Working through an antibody Fv against a DUF4065 protein

The starting design was an antibody Fv that sat mainly on a helical stretch of a DUF4065 domain-containing protein from Thermoprotei. All structures and binding changes here came from computation, with nothing measured.

Target: MSLISLEKLIGYIVSRLGCVHPYRVSRILMLISWRFKEVYNKDLVCFTVEGFEAGYYIPEVSDVIKEGVKKDSCYKRDEVRRCAYYTCGSVDIEDVSIKKIVDSVIEQTKDLGDTDLNRLVIKDPRYNDVLKRKNICT

Starting design: VH: DVHLQESGPGLVKPSQSLSLTCYVTGYSITRILELTWIRQFPGNKLEWMGYIYYEGYINYNPSLKNRISITRDTSKNQFFLKLNSVTAEDTASYYCAAEFIIKGSYETYWGQGTTLTVSS VL: QIVLTQSPAIMSASPGEKVTLTCSASSTPNLQLLYWYQQKPGSSPKLWIYSASNLASGVPARFSGSGSGTSYSLTISSLEAEDGASYFCHQDQAPLLTFGGGTKLEIK

Backbone model:
């Protein structure tokens, strides 16, 4: 069972990162999920994973951002940069334990380019299990 | 069975270039996650030189960046190291290595190494 | 970037003894990309432990890895004669991958 809505968590990540592609959001989300499980032995959020040995996609991330842009609801797309940004001010994560994990992952990854970030995720042994299951906690 | 084997000249003169080939058998290098060159100096110190990532992205050790080139030829199932302007400090055993995931298993294979001496 | 320090460079122990090898990092590496390699004379290095604590395929259960932050260890619970080798820690985090200087474990 999810301890925070995936929609809220995605919004928080995008609001912190600025204009960002779903590719990057999906990697940060995976790292957050793994880190939370390490620390609290609980699943923070659940999502679908579609991919292969060298890369993956989280449909829910794209769906949340795409629908938000389409409905002009908290998301706007920069067509030149091909990224999306959050337009509804700050997102509040009330649970301090969750917020600390999320902020730590964002801080630790801020200087990694998208390719290096993907490499970090796909070389983690846990990625093999995710590929076989095609999900986190579903 | 995946097998890697390095091949090179054994001896190179200072200021010249060294060129090494990694021959890969038992697996297509187009399916390998990462292809890496590593060297080991006299005294056993290991140094990462650079890699080619699955998508063709190349990352070099900054200390070598101005004189190293790593390339691959997928039709020959080989990849290559070129190091320009060598000195005696480049004398080492050179290894190629491959990293990949086969059926959910993390696999790393190293060649047996080839010694390269830089001497007048 | 991340400098890995292994001390001592040479260590001796007798069969049956518990042996702990250490690796110190100049800054915290990504745990999942912290590896140990075993190398015997005349052979290439072999992956021994990955992600700080996971045994590579074929590695005997007497080996274990542990650590967090800047301090990591490889432990052999009861030394066997065949364990004599050099052991290297490695951090595989882009953009600069580094190795420790190694510890040569000699069997008395």
């Amino acid at each position: 069972m999810s301890l925070i809505s995936l929609e809220k968590l995605i919004g928080y990540i995008v609001s912190r990162l600025g204009c960002v592609h779903p590719y990057r959001v999906s990697r940060i989300l995976m790292l957050i999920s793994w880190r939370f499980k390490e620390v609290y032995n609980k699943d923070l959020v659940c999502f679908t994973v579609e991919g292969f040995e060298a890369g993956y996609y989280i449909p829910e991330v794209s769906d949340v951002i795409k629908e938000g842009v389409k409905k002009d609801s908290c998301y706007k797309r920069d067509e030149v940069r091909r990224c999306a940004y959050y337009t509804c001010g700050s997102v509040d994560i009330e649970d301090v334990s969750i917020k600390k994990i999320v902020d730590s992952v964002i801080e630790q990854t801020k200087d990694l380019g998208d390719t290096d970030l993907n490499r970090l995720v796909i070389k983690d042994p846990r990625y093999n299990d995710v590929l076989k299951r095609k999900n986190i906690c579903t | 069975d995946v097998h890697l084997q390095e091949s090179g000249p054994g001896l190179v003169k200072p200021s010249q270039s060294l060129s090494l080939t990694c021959y890969v058998t038992g697996y297509s290098i187009t399916r390998i996650l990462e292809l890496t060159w590593i060297r080991q100096f006299p005294g056993n110190k290991l140094e990462w030189m650079g890699y080619i990532y699955y998508e063709g992205y190349i990352n070099y050790n900054p200390s070598l960046k101005n004189r190293i080139s790593i390339t691959r030829d997928t039709s020959k199932n080989q990849f290559f190291l070129k190091l320009n302007s060598v000195t005696a400090e480049d004398t080492a055993s050179y290894y190629c290595a491959a990293e990949f995931i086969i059926k959910g298993s993390y696999e790393t294979y190293w060649g047996q190494g080839t010694t390269l001496t830089v001497s007048s | 970037q991340i400098v890995l320090t292994q001390s001592p460079a040479i260590m001796s122990a007798s069969p049956g003894e518990k042996v702990t090898l250490t690796c110190s990092a100049s800054s915290t590496p990504n745990l999942q990309l912290l590896y140990w390699y075993q190398q015997k004379p005349g052979s290439s290095p072999k992956l021994w432990i990955y992600s700080a604590s996971n045994l590579a395929s074929g590695v005997p259960a007497r080996f274990s890895g542990s650590g967090s932050g800047t301090s990591y260890s490889l432990t052999i619970s009861s030394l066997e004669a065949e364990d004599g080798a050099s052991y290297f820690c490695h951090q595989d985090q882009a953009p600069l991958l580094t190795f420790g200087g190694g510890t040569k474990l000699e069997i008395k």

Numbering runs sequentially along each chain, without an antibody scheme. Heavy Glu34, heavy Glu99 and light Asp92 formed salt bridges to target Lys123, with Glu34 and Asp92 also pairing with target Arg119. Tyrosines and leucines packed around this charged centre. Each mutant was compared with the template, meaning the best design so far.

The first mutant combined heavy Tyr51Trp, heavy Tyr53Leu and light Asp92Gln. All three original residues contacted target Arg119, and Tyr53 also touched Thr115, Asn118 and Ile122. Modelled with the target, this was seemingly a far weaker binder. No reliable pose emerged, perhaps because it gave up both tyrosine hydroxyls and an acid at once.

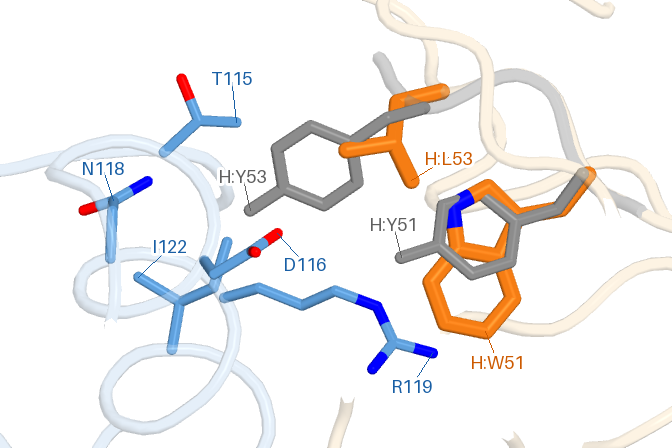
Heavy Tyr53Leu and Tyr51Trp, laid onto the earlier pose near target Thr115, Asn118 and Arg119, with old side chains gray, new ones orange and target residues blue. Dashes in these pictures mark polar contacts in a single prediction; the text counts only contacts that most of the models share.

Next came Leu33Phe in both chains. The heavy leucine had rested on target Ile122, the light one on Leu120 and Lys123. With these included, the binder was predicted to fall far short of the template. Its placement was uncertain; rigid rings may be too bulky so near the salt bridges.

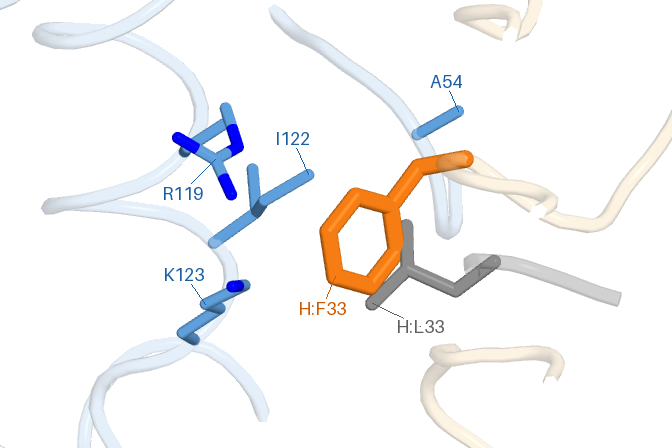
Heavy Leu33Phe beside target Ala54, Arg119, Ile122 and Lys123.

Light Asn30Ser and Tyr35Gln replaced a residue lying against target Leu120 and one grazing Lys123. Swapping them in left a weaker predicted binder. Smaller side chains may have covered less surface, though there was no dependable pose to check.

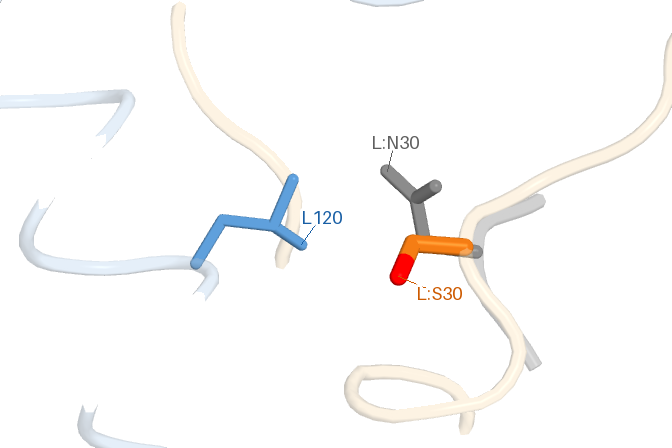
Light Asn30Ser beside target Leu120.

Heavy Tyr51Thr with light Asp92Arg changed a hydrogen-bond partner of target Arg119 and an acid bridging Arg119 and Lys123. This mutant probably bound much less tightly, going by the model, which could not place it reliably. An arginine facing two positive residues would be expected to repel them.

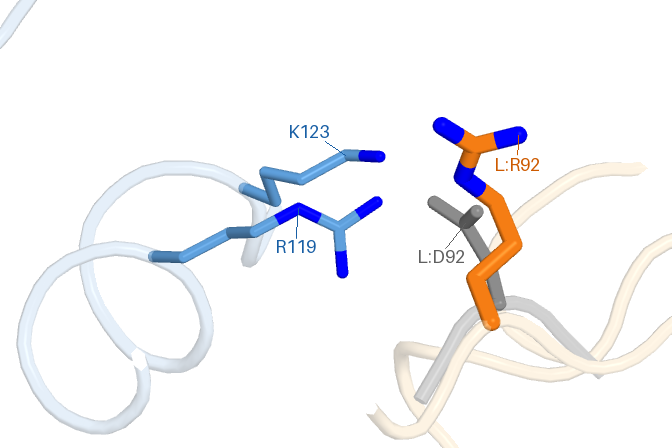
Light Asp92Arg, laid onto the earlier pose by target Arg119 and Lys123.

Heavy Tyr57Arg and Ile101Leu followed. Tyr57 had packed against target Thr115, while Ile101 only brushed Glu53 and Ile122. The modelled complex suggested a stronger binder, and this became the template. The pose shifted: Arg57 hydrogen-bonded to Thr115, and Leu101 lay against Glu53, Tyr127 and Asn128. Heavy Tyr27 and Arg31 also reached Glu53, though some packing on Ile122, Asp124 and Pro125 was lost. Leucine's different branching may have suited this edge, but neither substitution was tested alone.

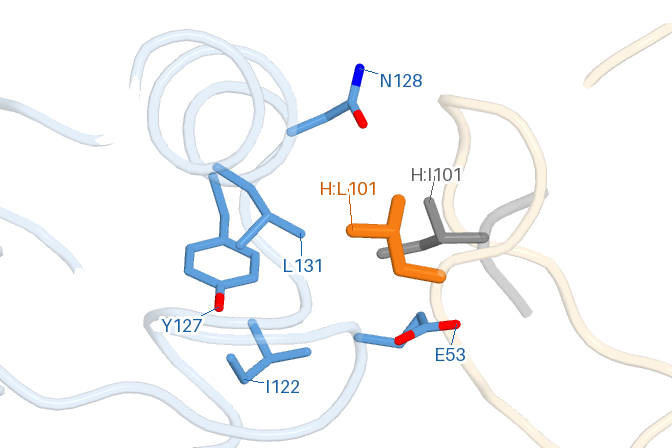
Heavy Ile101Leu among target Glu53, Ile122, Tyr127 and Asn128.

The next set was heavy Arg57Tyr, heavy Tyr106Gln and light Asn30His. Arg57 had been hydrogen-bonded to target Thr115, Tyr106 leaned on Lys123, and Asn30 skimmed Leu120. Carrying these, the binder was expected to underperform the template. Tyr57 packed on Thr115, Gln106 bonded to the Lys123 backbone and His30 met Leu120. However, the pose moved and heavy Tyr27 and Arg31 let go of Glu53, which may have outweighed those contacts.

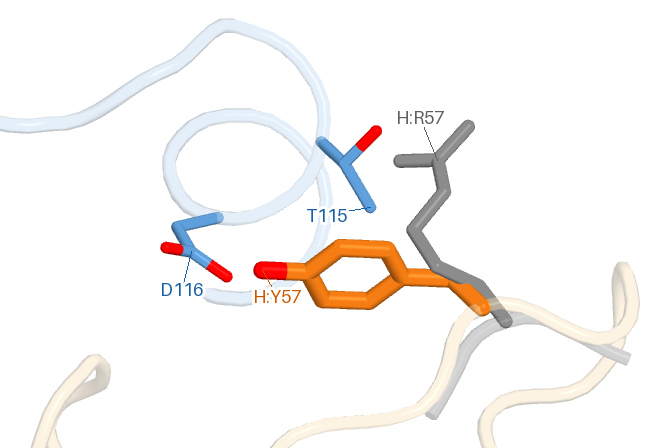
Heavy Arg57Tyr by target Thr115 and Asp116, with the old binder laid onto the new pose.

Heavy Ile102Arg was then paired with light Asn30His. Ile102 had no consistent target contact, and Asn30 only that light touch on Leu120. Introducing them gave a much weaker binder in the prediction. No trustworthy pose was found, and such sparse original contacts do not explain why.

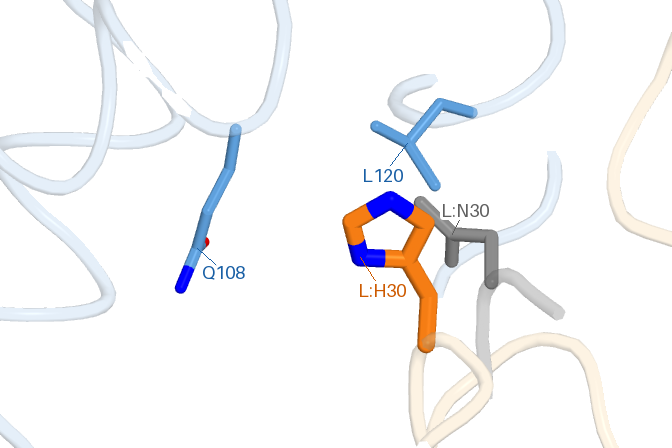
Light Asn30His near target Gln108 and Leu120.

Another mutant coupled light Asn30His with heavy Leu101Ile, reverting the residue that lay on target Glu53, Tyr127 and Asn128. Computed binding was probably far looser, with no settled pose. Losing leucine's fit could have contributed, but the histidine's share cannot be separated.

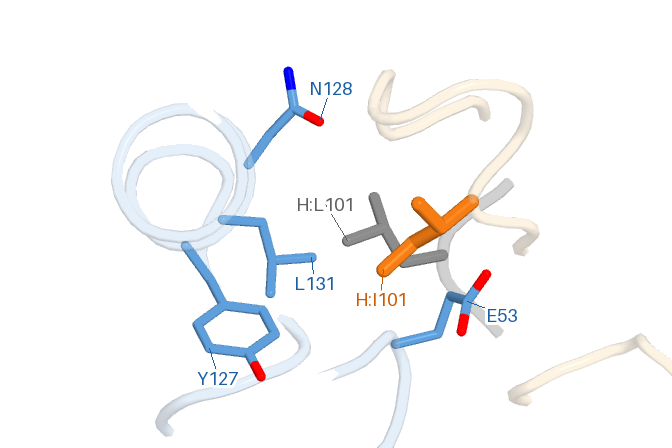
Heavy Leu101Ile by target Glu53, Tyr127 and Asn128.

Heavy Ile102Arg with light Leu96Pro altered two positions lacking steady target contact. Modelled in complex, this appeared the stronger binder and took over as template. Neither new residue engaged the target. Elsewhere, heavy Tyr51 and Asn59 gained hydrogen bonds to Asp116 and light Leu33 packed on Lys123, while some other contacts, including heavy Tyr27's bond to Glu53, disappeared. The effect was presumably indirect, perhaps through proline stiffening light CDR3.

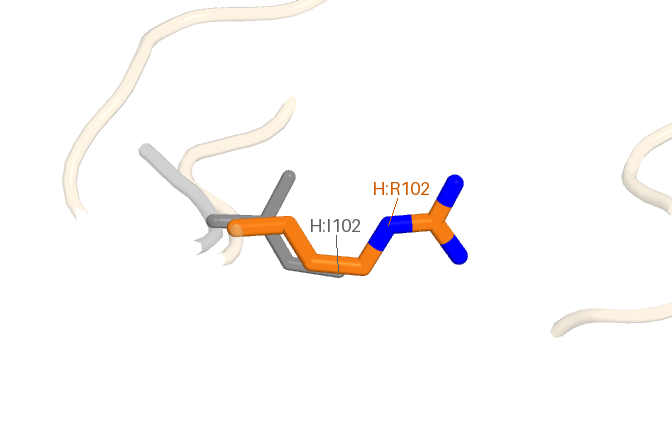
Heavy Ile102Arg, with no target residue close enough to draw.

Heavy Leu33Trp and Tyr53Lys came next. Leu33 had sat on target Ile122, and Tyr53 covered Thr115 and Arg119 while bonding to Asn118. With both present, the binder was predicted to trail the template badly. The pose was unresolved, but crowding from tryptophan and a positive charge beside Arg119 are plausible causes.

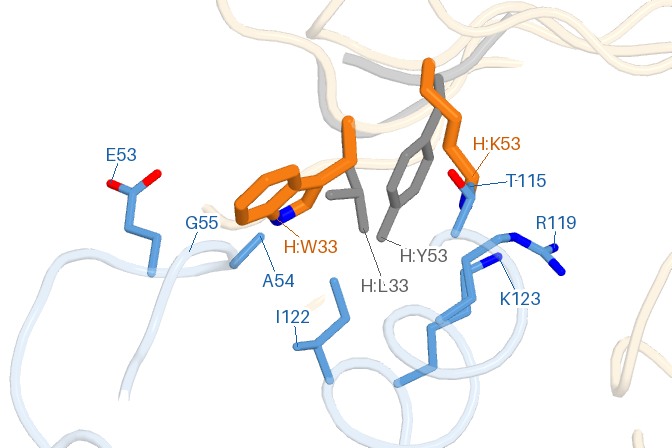
Heavy Tyr53Lys and Leu33Trp, laid onto the earlier pose near target Thr115, Arg119 and Ile122.

Heavy Tyr51Trp was also tried with heavy Ser105Thr. Tyr51 now touched target Thr115 and Arg119 and hydrogen-bonded to Asp116, while Ser105 grazed Asn128. The exchange left a weaker binder by computation. Trp51 kept the packing and Thr105 still only grazed Asn128, but both position 51 and heavy Asn59 lost their bonds to Asp116. A regained bond from heavy Arg57 to Thr115 apparently did not compensate.

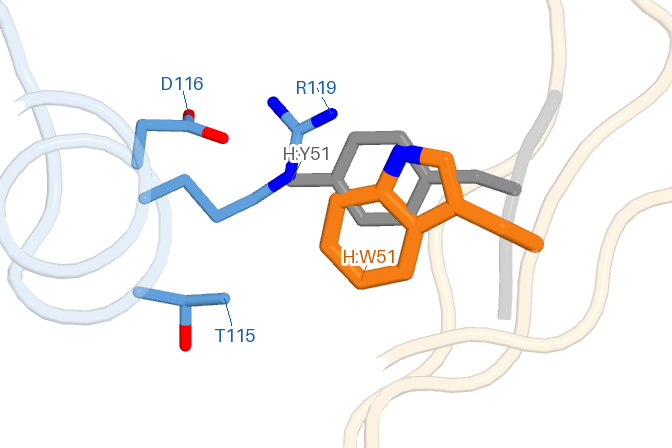
Heavy Tyr51Trp beside target Thr115, Asp116 and Arg119.

Heavy Arg57Tyr, heavy Tyr106Gln and light Asn30His were then applied to the current template. Here Arg57 only brushed target Thr115, Tyr106 rested on Lys123, and Asn30 skimmed Arg35 and Gln108. The model indicated probably tighter binding, and all three were carried forward. Tyr57 packed on Thr115 and His30 on Arg35, while Gln106 hardly reached Lys123. Heavy Tyr54 picked up Phe52 and light Pro29 picked up Gln108, although heavy Tyr51 left Thr115 and heavy Tyr53 lost its bond to Asn118. Background likely explains the reversal from the earlier attempt: Arg57 had no hydrogen bond to surrender, and position 30 faced a different patch.

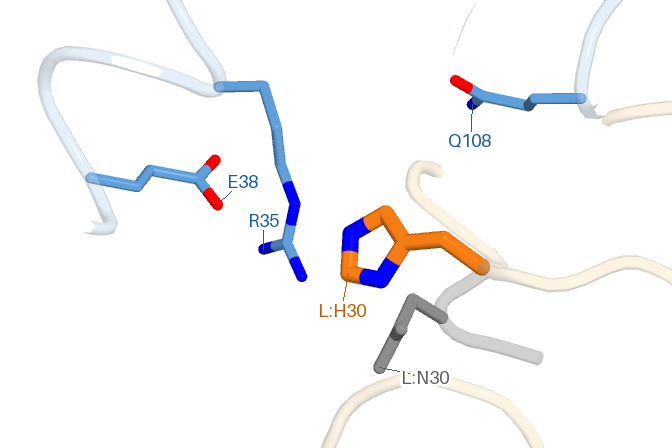
Light Asn30His near target Arg35, Glu38 and Gln108.

Heavy Tyr54Glu, heavy Leu101Asn and light Tyr50Leu replaced residues packed on target Phe52 and Ala54, on Glu53, and on Pro125, respectively. The modelled mutant looked like a weaker binder. Glu54 kept only Ala54, Asn101 just brushed Glu53 and Asn128, and Leu50 lost steady contact. Thinner packing around the rim was the likely cost.

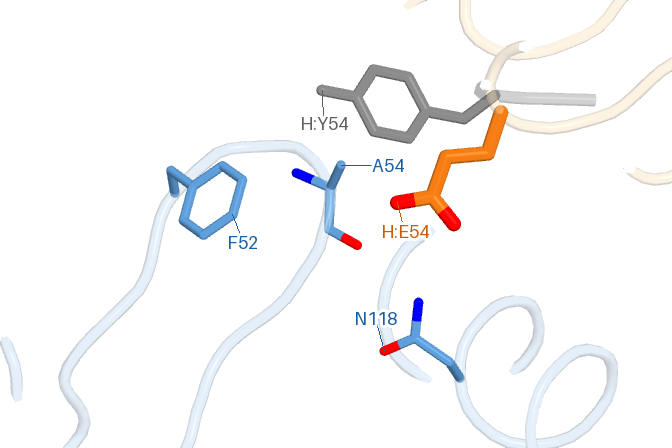
Heavy Tyr54Glu near target Phe52, Ala54 and Asn118.

Heavy Tyr53Lys was combined with light Gln32Glu and Leu97Phe. Tyr53 had covered target Thr115 and Arg119, Gln32 touched Leu120 and hydrogen-bonded to Asp124, and Leu97 grazed Arg119. With this set, the binder was expected to lag behind the template. Phe97 packed on Arg119 and Glu32 formed salt bridges to Arg35 and Arg126, but Glu32 also sat near the acidic Glu38 and Asp124. Lys53 scarcely reached Thr115, and packing on Ile122 and Phe52 was lost. Repulsion and poorer packing may have outweighed the new bridges.

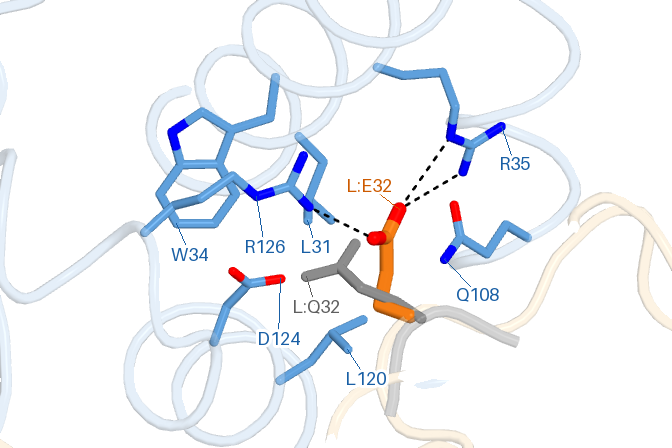
Light Gln32Glu among target Arg35, Leu120, Asp124 and Arg126.

Heavy Tyr51Thr and light Gln32Asn shortened the residue resting on target Arg119 and the one contacting Leu120 and Asp124. Predicted binding was probably much less tight. Thr51 made no steady contact, Asn32 only skimmed Leu120, and light His30 came off Arg35. Both replacements seemed too short for the job.

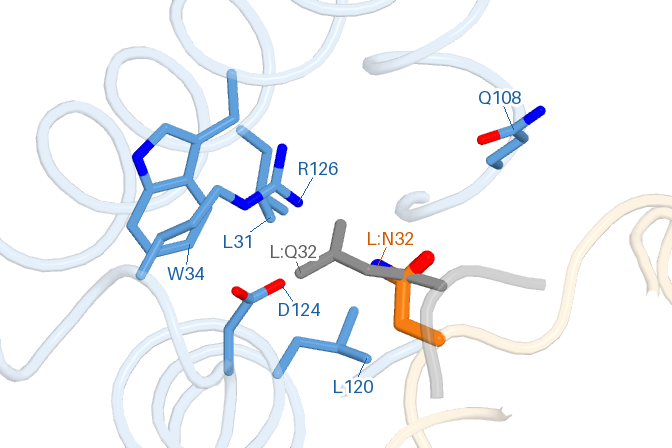
Light Gln32Asn near target Leu120, Asp124 and Arg126.

The best design overall carried heavy Ile101Leu, Ile102Arg and Tyr106Gln plus light Asn30His and Leu96Pro, with heavy position 57 back at tyrosine. It was predicted to bind far better than the start, through a confidently modelled interface.

Final design: VH: DVHLQESGPGLVKPSQSLSLTCYVTGYSITRILELTWIRQFPGNKLEWMGYIYYEGYINYNPSLKNRISITRDTSKNQFFLKLNSVTAEDTASYYCAAEFLRKGSQETYWGQGTTLTVSS VL: QIVLTQSPAIMSASPGEKVTLTCSASSTPHLQLLYWYQQKPGSSPKLWIYSASNLASGVPARFSGSGSGTSYSLTISSLEAEDGASYFCHQDQAPPLTFGGGTKLEIK

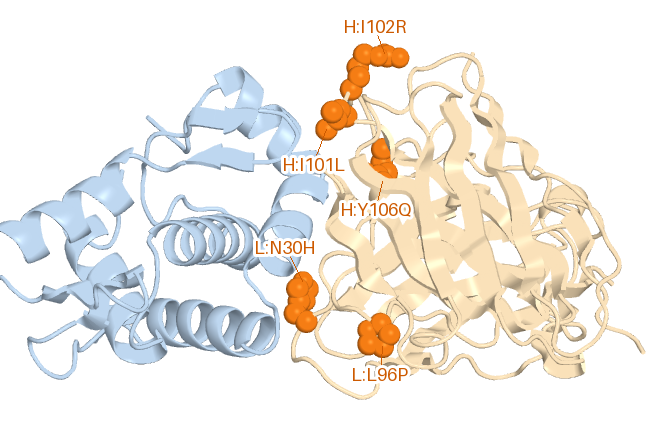
The final complex, with the target pale blue, the binder pale orange and side chains that differ from the start as orange spheres.

Substitutions always came in groups, so single-position preferences are inferences. The predictions favor acids at heavy 34, heavy 99 and light 92 against target Arg119 and Lys123. Around them, they favor tyrosines at heavy 51 and 53 over Arg119, heavy 54 on Phe52 and light 50 on Pro125, with leucines at both positions 33 and heavy 101. Light 32 seems to need glutamine, neutral and long enough to reach Asp124. The merits of heavy Tyr57 and light His30 depended on the background. The predictions argue against aromatic bulk at either position 33, positive charges facing Arg119, an acid beside Asp124, and shortening side chains that already reach the target.